# Reading a minibinder's interface with quercetin 2,3-dioxygenase

The binder covers a patch of bacterial quercetin 2,3-dioxygenase formed by the enzyme's long C-terminal tail, a neighboring stretch of exposed backbone, a short loop and a helical flank.

Target sequence: MSKRYAKLGPGEGPNYDWENDHTFVKVSGQDTDGAYTLMEDNLKASFALGLHRHDTHAETFYFLEGAVDFYVDGDWHRCTPGTTMHVPPGVPHACRVADGAPARMLMIFQPSGFDGFLAELAKMTEADFADEAKMAELNARYDIVPMGPVPAHPEDRV

Starting binder, 83 residues: MKDEKEYVKLKNQVFVFRRDRDKDADDEDDRIFSYRDPLTDIIYYLVYNPNDPDNAYLLFEDDDGDEYKIKVFRSQIKGLEED

All structures and binding outcomes here are computed predictions, and none comes from an experiment. Each mutant is compared with the baseline, the best design up to that point.

## Mutant 1: F73Y

Introduced into the binder, F73Y gives an improved predicted affinity. This loop residue rests against target S46 and, as tyrosine, also reaches A45. The hydroxyl plausibly suits this partly polar spot, although no new hydrogen bond appears. F73Y joins the baseline.

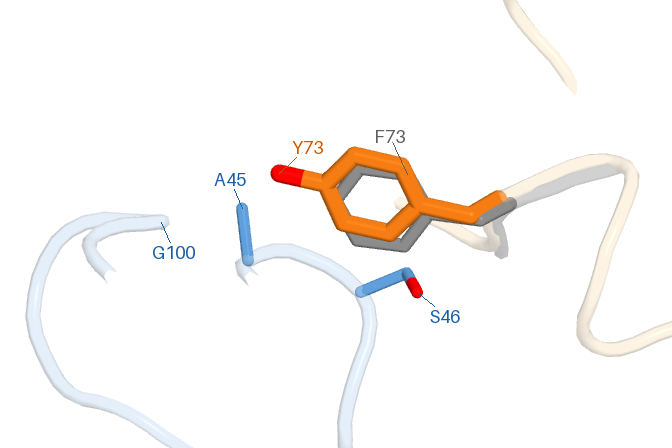
F73Y beside target A45 and S46, with the old side chain gray, the new one orange and target residues blue. Only one of the repeated predictions is pictured each time, with dashes for its possible hydrogen bonds; the discussion ignores those that don't recur across predictions.

## Mutant 2: K9R and Y44H

Once K9R and Y44H are introduced, the design is predicted to bind far more weakly. In the baseline, K9 on strand 1 meets target F129 and A130, while Y44 on strand 4 lies against P149 and hydrogen-bonds to the V150 backbone. The mutant cannot be placed reliably on the target, and either substitution could be responsible.

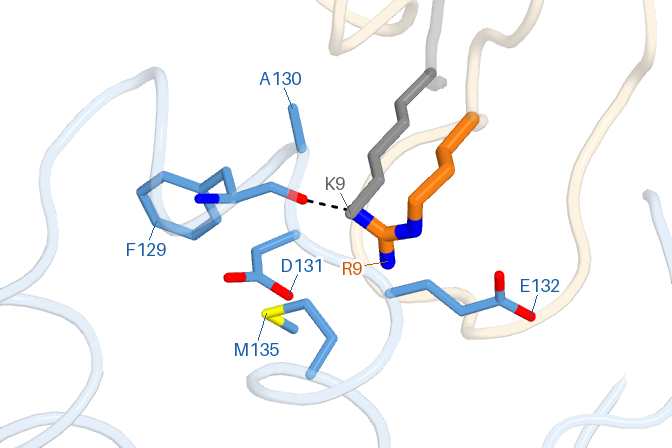
K9R near target F129, A130 and E132.

## Mutant 3: R18K and S75Y

If the binder takes on R18K and S75Y, its engagement will likely be severely impaired. On strand 2, lysine loses arginine's salt bridge to target E132. In the loop, tyrosine keeps touching target N20 and S46 but gives up serine's hydrogen bonds to N20. Binder Q76 also loses its bond to S46. The ring may crowd this polar site, though the substitutions are not tested separately.

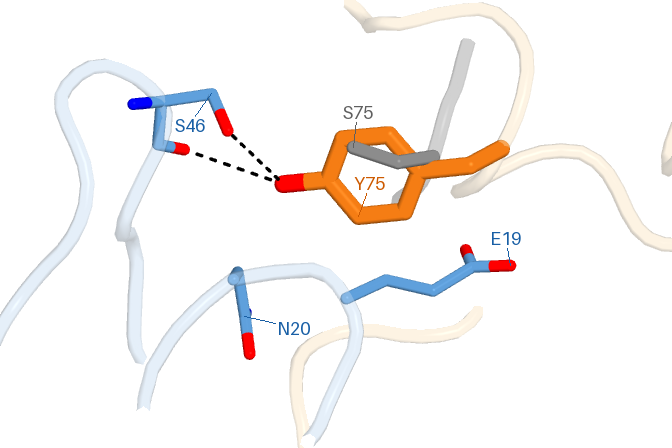
S75Y with target E19, N20 and S46.

## Mutant 4: L10Q

The predicted binding outcome for L10Q is a gain. Leucine on strand 1 only grazes target P149, whereas glutamine contacts A48, G50, P149 and V150 and hydrogen-bonds to the V150 backbone. Its amide probably supplies a partner that leucine cannot. Binder residue 11 now bonds to the A48 backbone and N12 to target N139, while the R18 salt bridge disappears. L10Q is carried forward.

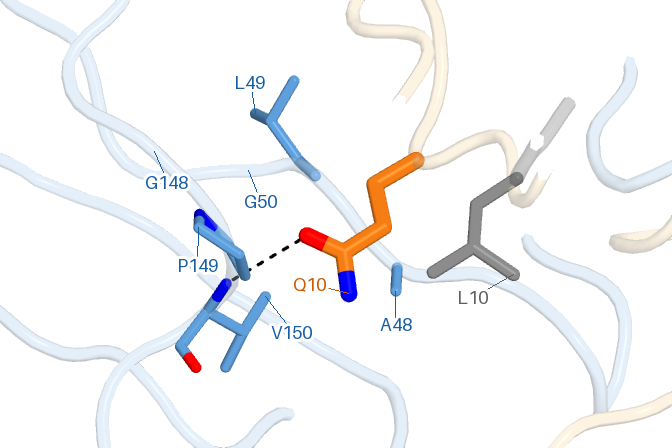
L10Q among target A48, G50, P149 and V150, with the old binder laid onto the new pose.

## Mutant 5: K11G and D37N

Together, K11G and D37N strengthen predicted binding. Glycine gives up the loop lysine's salt bridge to target D21 but keeps the backbone bond to A48, and binder Q10 gains one to G50. On strand 3, aspartate hardly reaches the tail, while asparagine hydrogen-bonds to the target's M147 backbone. Loop flexibility, the new amide donor or both may help, and both substitutions enter the baseline.

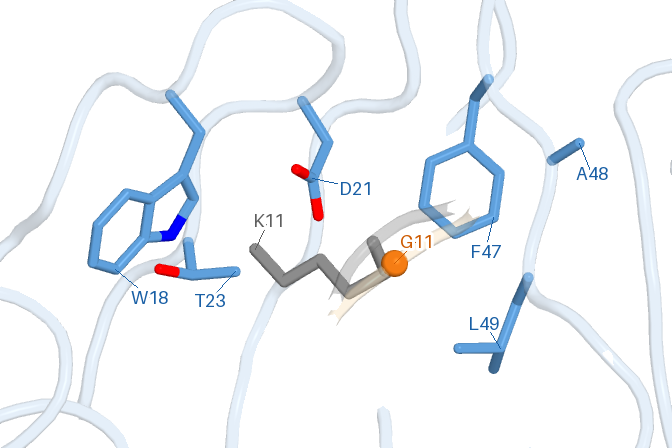
K11G near target D21, A48 and L49.

## Mutant 6: E67K

With E67K, predicted affinity is conserved. This strand 6 residue loses some packing against target V158 but still pairs with its backbone. That bond needs no particular side chain, which may explain why reversing the charge matters so little. The baseline keeps E67.

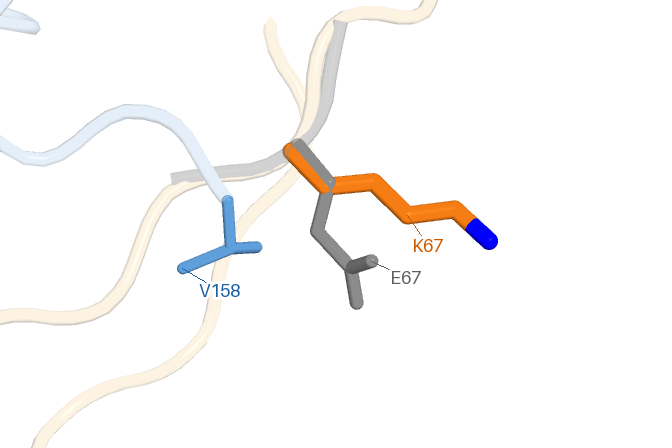
E67K beside target V158.

## Mutant 7: Y68M and K78H

Once Y68M and K78H are introduced, the design becomes a weaker binder in the prediction. Tyrosine on strand 6 spans target A152, H153, D156 and R157, but methionine retains only A152 and R157. Histidine in the loop forfeits lysine's salt bridges to target E19 and E126, and binder Q13 loses its bonds to G50 and L51. Any of these losses could contribute.

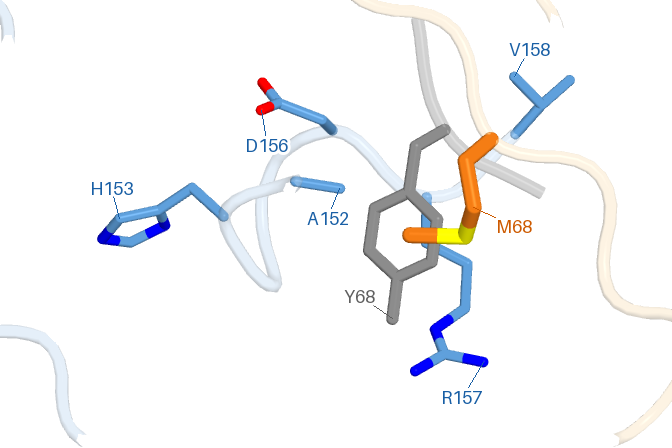
Y68M against target A152, H153, D156 and R157.

## Mutant 8: Q13A

If the binder takes on Q13A, its engagement will likely be impaired. Glutamine on strand 2 hydrogen-bonds to the backbone of target G50, L51 and G148, bridging that exposed stretch and the tail. Alanine merely brushes P146, so the missing bridge is the likely cause.

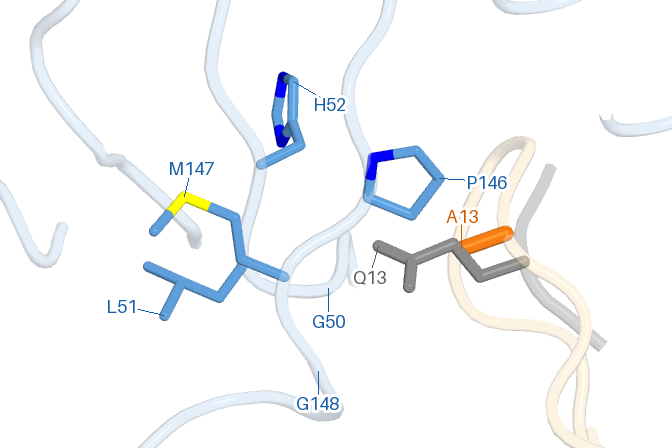
Q13A near target G50, L51, P146 and G148.

## Mutant 9: L80I

The expected outcome for L80I is a wash. Neither side chain at this loop position makes lasting contact with the target, so moving the branch point presumably goes unnoticed. L80 stays.

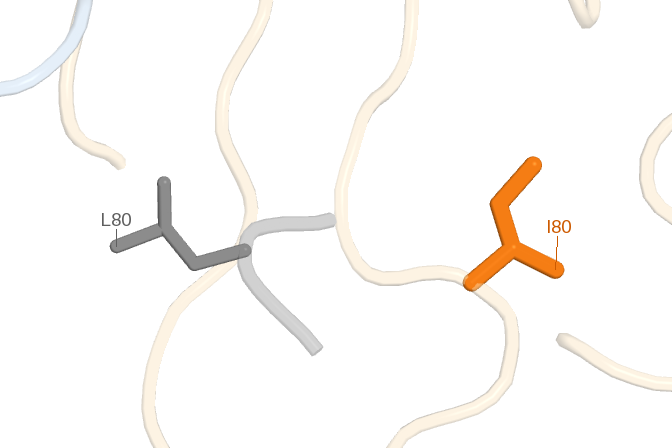
L80I, with the old binder laid onto the new pose and no target residue close enough to draw.

## Mutant 10: L39Y and I70T

L39Y and I70T together leave predicted binding as it is. The loop tyrosine keeps leucine's contact with target M147 and adds a hydrogen bond to the P146 backbone. Threonine on strand 6 still touches target D156 and now bonds to it. New hydrogen bonds may only repay the cost of displacing water, and neither substitution is kept.

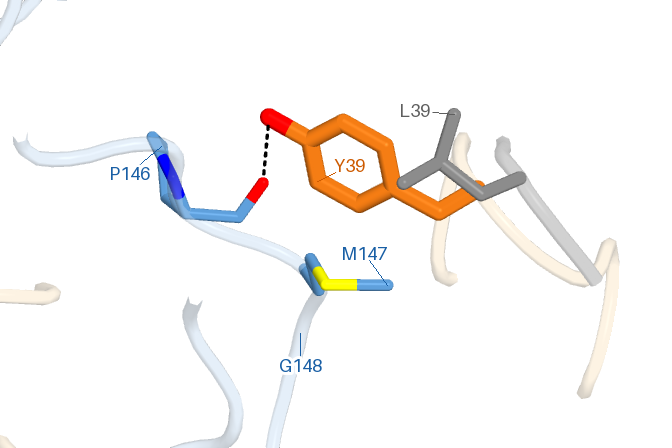
L39Y beside target P146 and M147.

## Mutant 11: G11L

Introduced into the binder, G11L gives a badly compromised predicted affinity. Glycine bonds to target A48 through its backbone, while the leucine mutant has no dependable binding pose. Lysine fitted this loop in earlier designs, so size alone is an unlikely explanation. A branched, greasy side chain may suit it poorly.

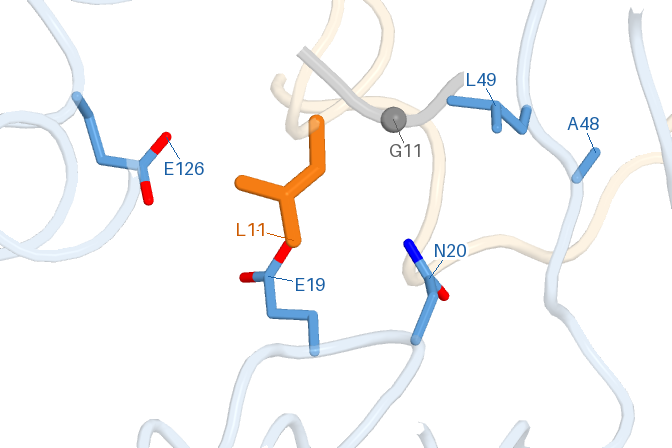
G11L near target N20, A48 and L49, with the variant laid onto the earlier design's pose.

## Mutant 12: K78Q

With K78Q, the design is predicted to bind neither more tightly nor more weakly. The loop's salt bridges to target E19 and E126 give way to a glancing contact with E126. Those charge pairs apparently add little, perhaps because water competes for them. K78 remains.

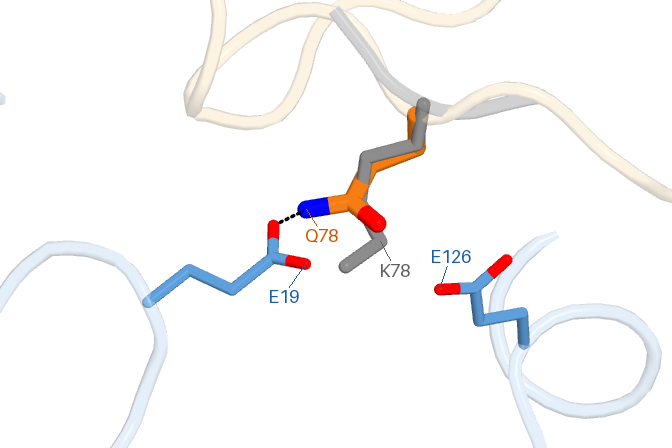
K78Q with target E19 and E126.

## Mutant 13: S75Q

If the binder takes on S75Q, its engagement will likely be preserved. Glutamine loses serine's side-chain hydrogen bonds, but still touches target S46 and keeps the loop's backbone bond to N20. Tyrosine lost that bond in mutant 3, hinting that it matters more. The baseline is unchanged.

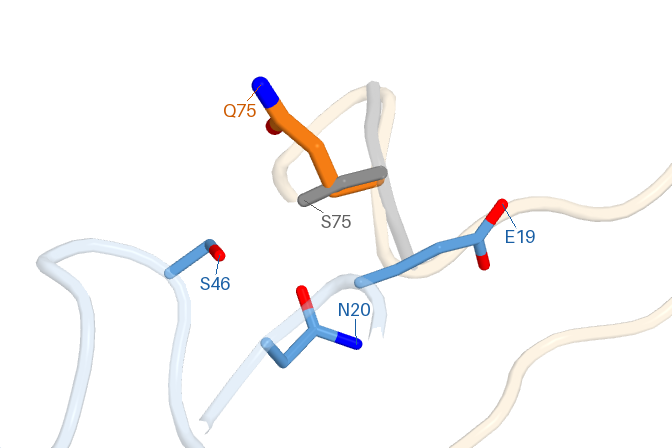
S75Q among target E19, N20 and S46.

## Mutant 14: Y7L and K78I

For Y7L with K78I, the computed outcome is a wash. Leucine on strand 1 touches target A130 just as tyrosine does. Isoleucine trades the loop's salt bridges for packing against target E126 and F129, again suggesting that this charge is dispensable. Neither is adopted.

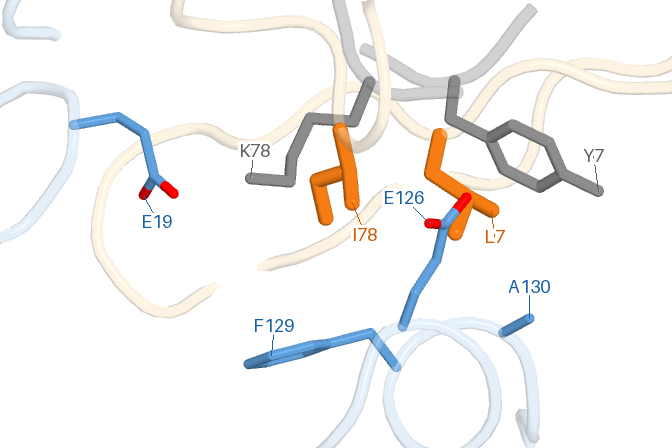
Y7L and K78I near target E19, E126, F129 and A130.

## Mutant 15: L80F

L80F leaves predicted binding about level. The larger ring reaches from its loop to target E126, which leucine does not, but a nonpolar ring probably gains little beside a charged residue. L80 is retained.

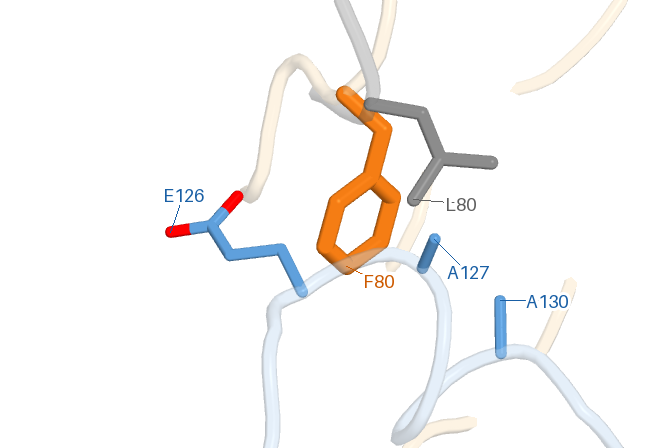
L80F near target E126, A127 and A130.

## Mutant 16: Q13T

Introduced into the binder, Q13T sharply compromises predicted affinity. Threonine touches target P146 but makes none of glutamine's bonds to G50, L51 and G148. Though polar, it seems too short to reach them from strand 2. The contacts do not explain why it costs more than alanine.

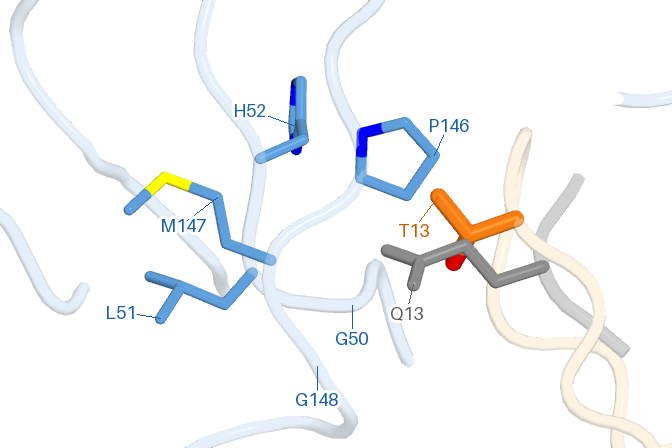
Q13T near target G50, L51, P146 and G148.

## What this target wants

The best design is mutant 5, carrying L10Q, K11G, D37N and F73Y. It has a confidently modelled interface and is predicted to bind far better than the start.

Final binder: MKDEKEYVKQGNQVFVFRRDRDKDADDEDDRIFSYRNPLTDIIYYLVYNPNDPDNAYLLFEDDDGDEYKIKVYRSQIKGLEED

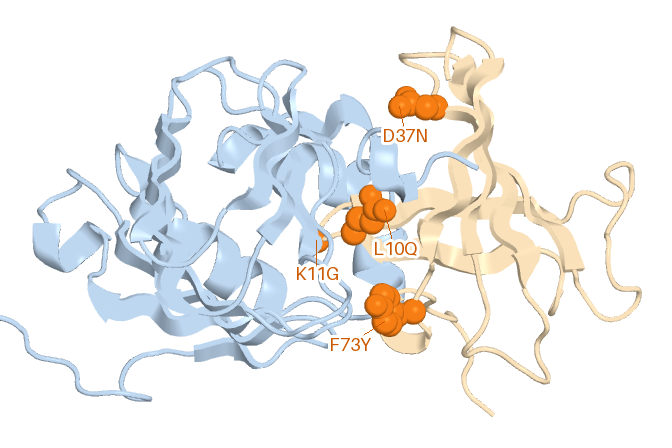
The final complex, with the target pale blue, the binder pale orange and side chains that differ from the start as orange spheres.

Above all, the predictions favor long, neutral amides that reach exposed target backbone: binder Q10 for V150, and Q13 for G50, L51 and G148. They also favor tyrosine at binder position 73, beside target S46, and the untangled-by-no-mutant pairing of G11 and N37, whose benefit is seen only jointly. Binder strand 6 holds the tail through backbone bonds, with the broad ring of Y68 lying across it.

The predictions argue against short side chains at binder position 13 and leucine at 11. K9, Y44, S75 and Y68 are safest left alone, though the evidence against R9, H44, Y75 and M68 comes only from double mutants. Positions 67, 78 and 80 look permissive, and the salt bridges from 18 and 78 appear optional.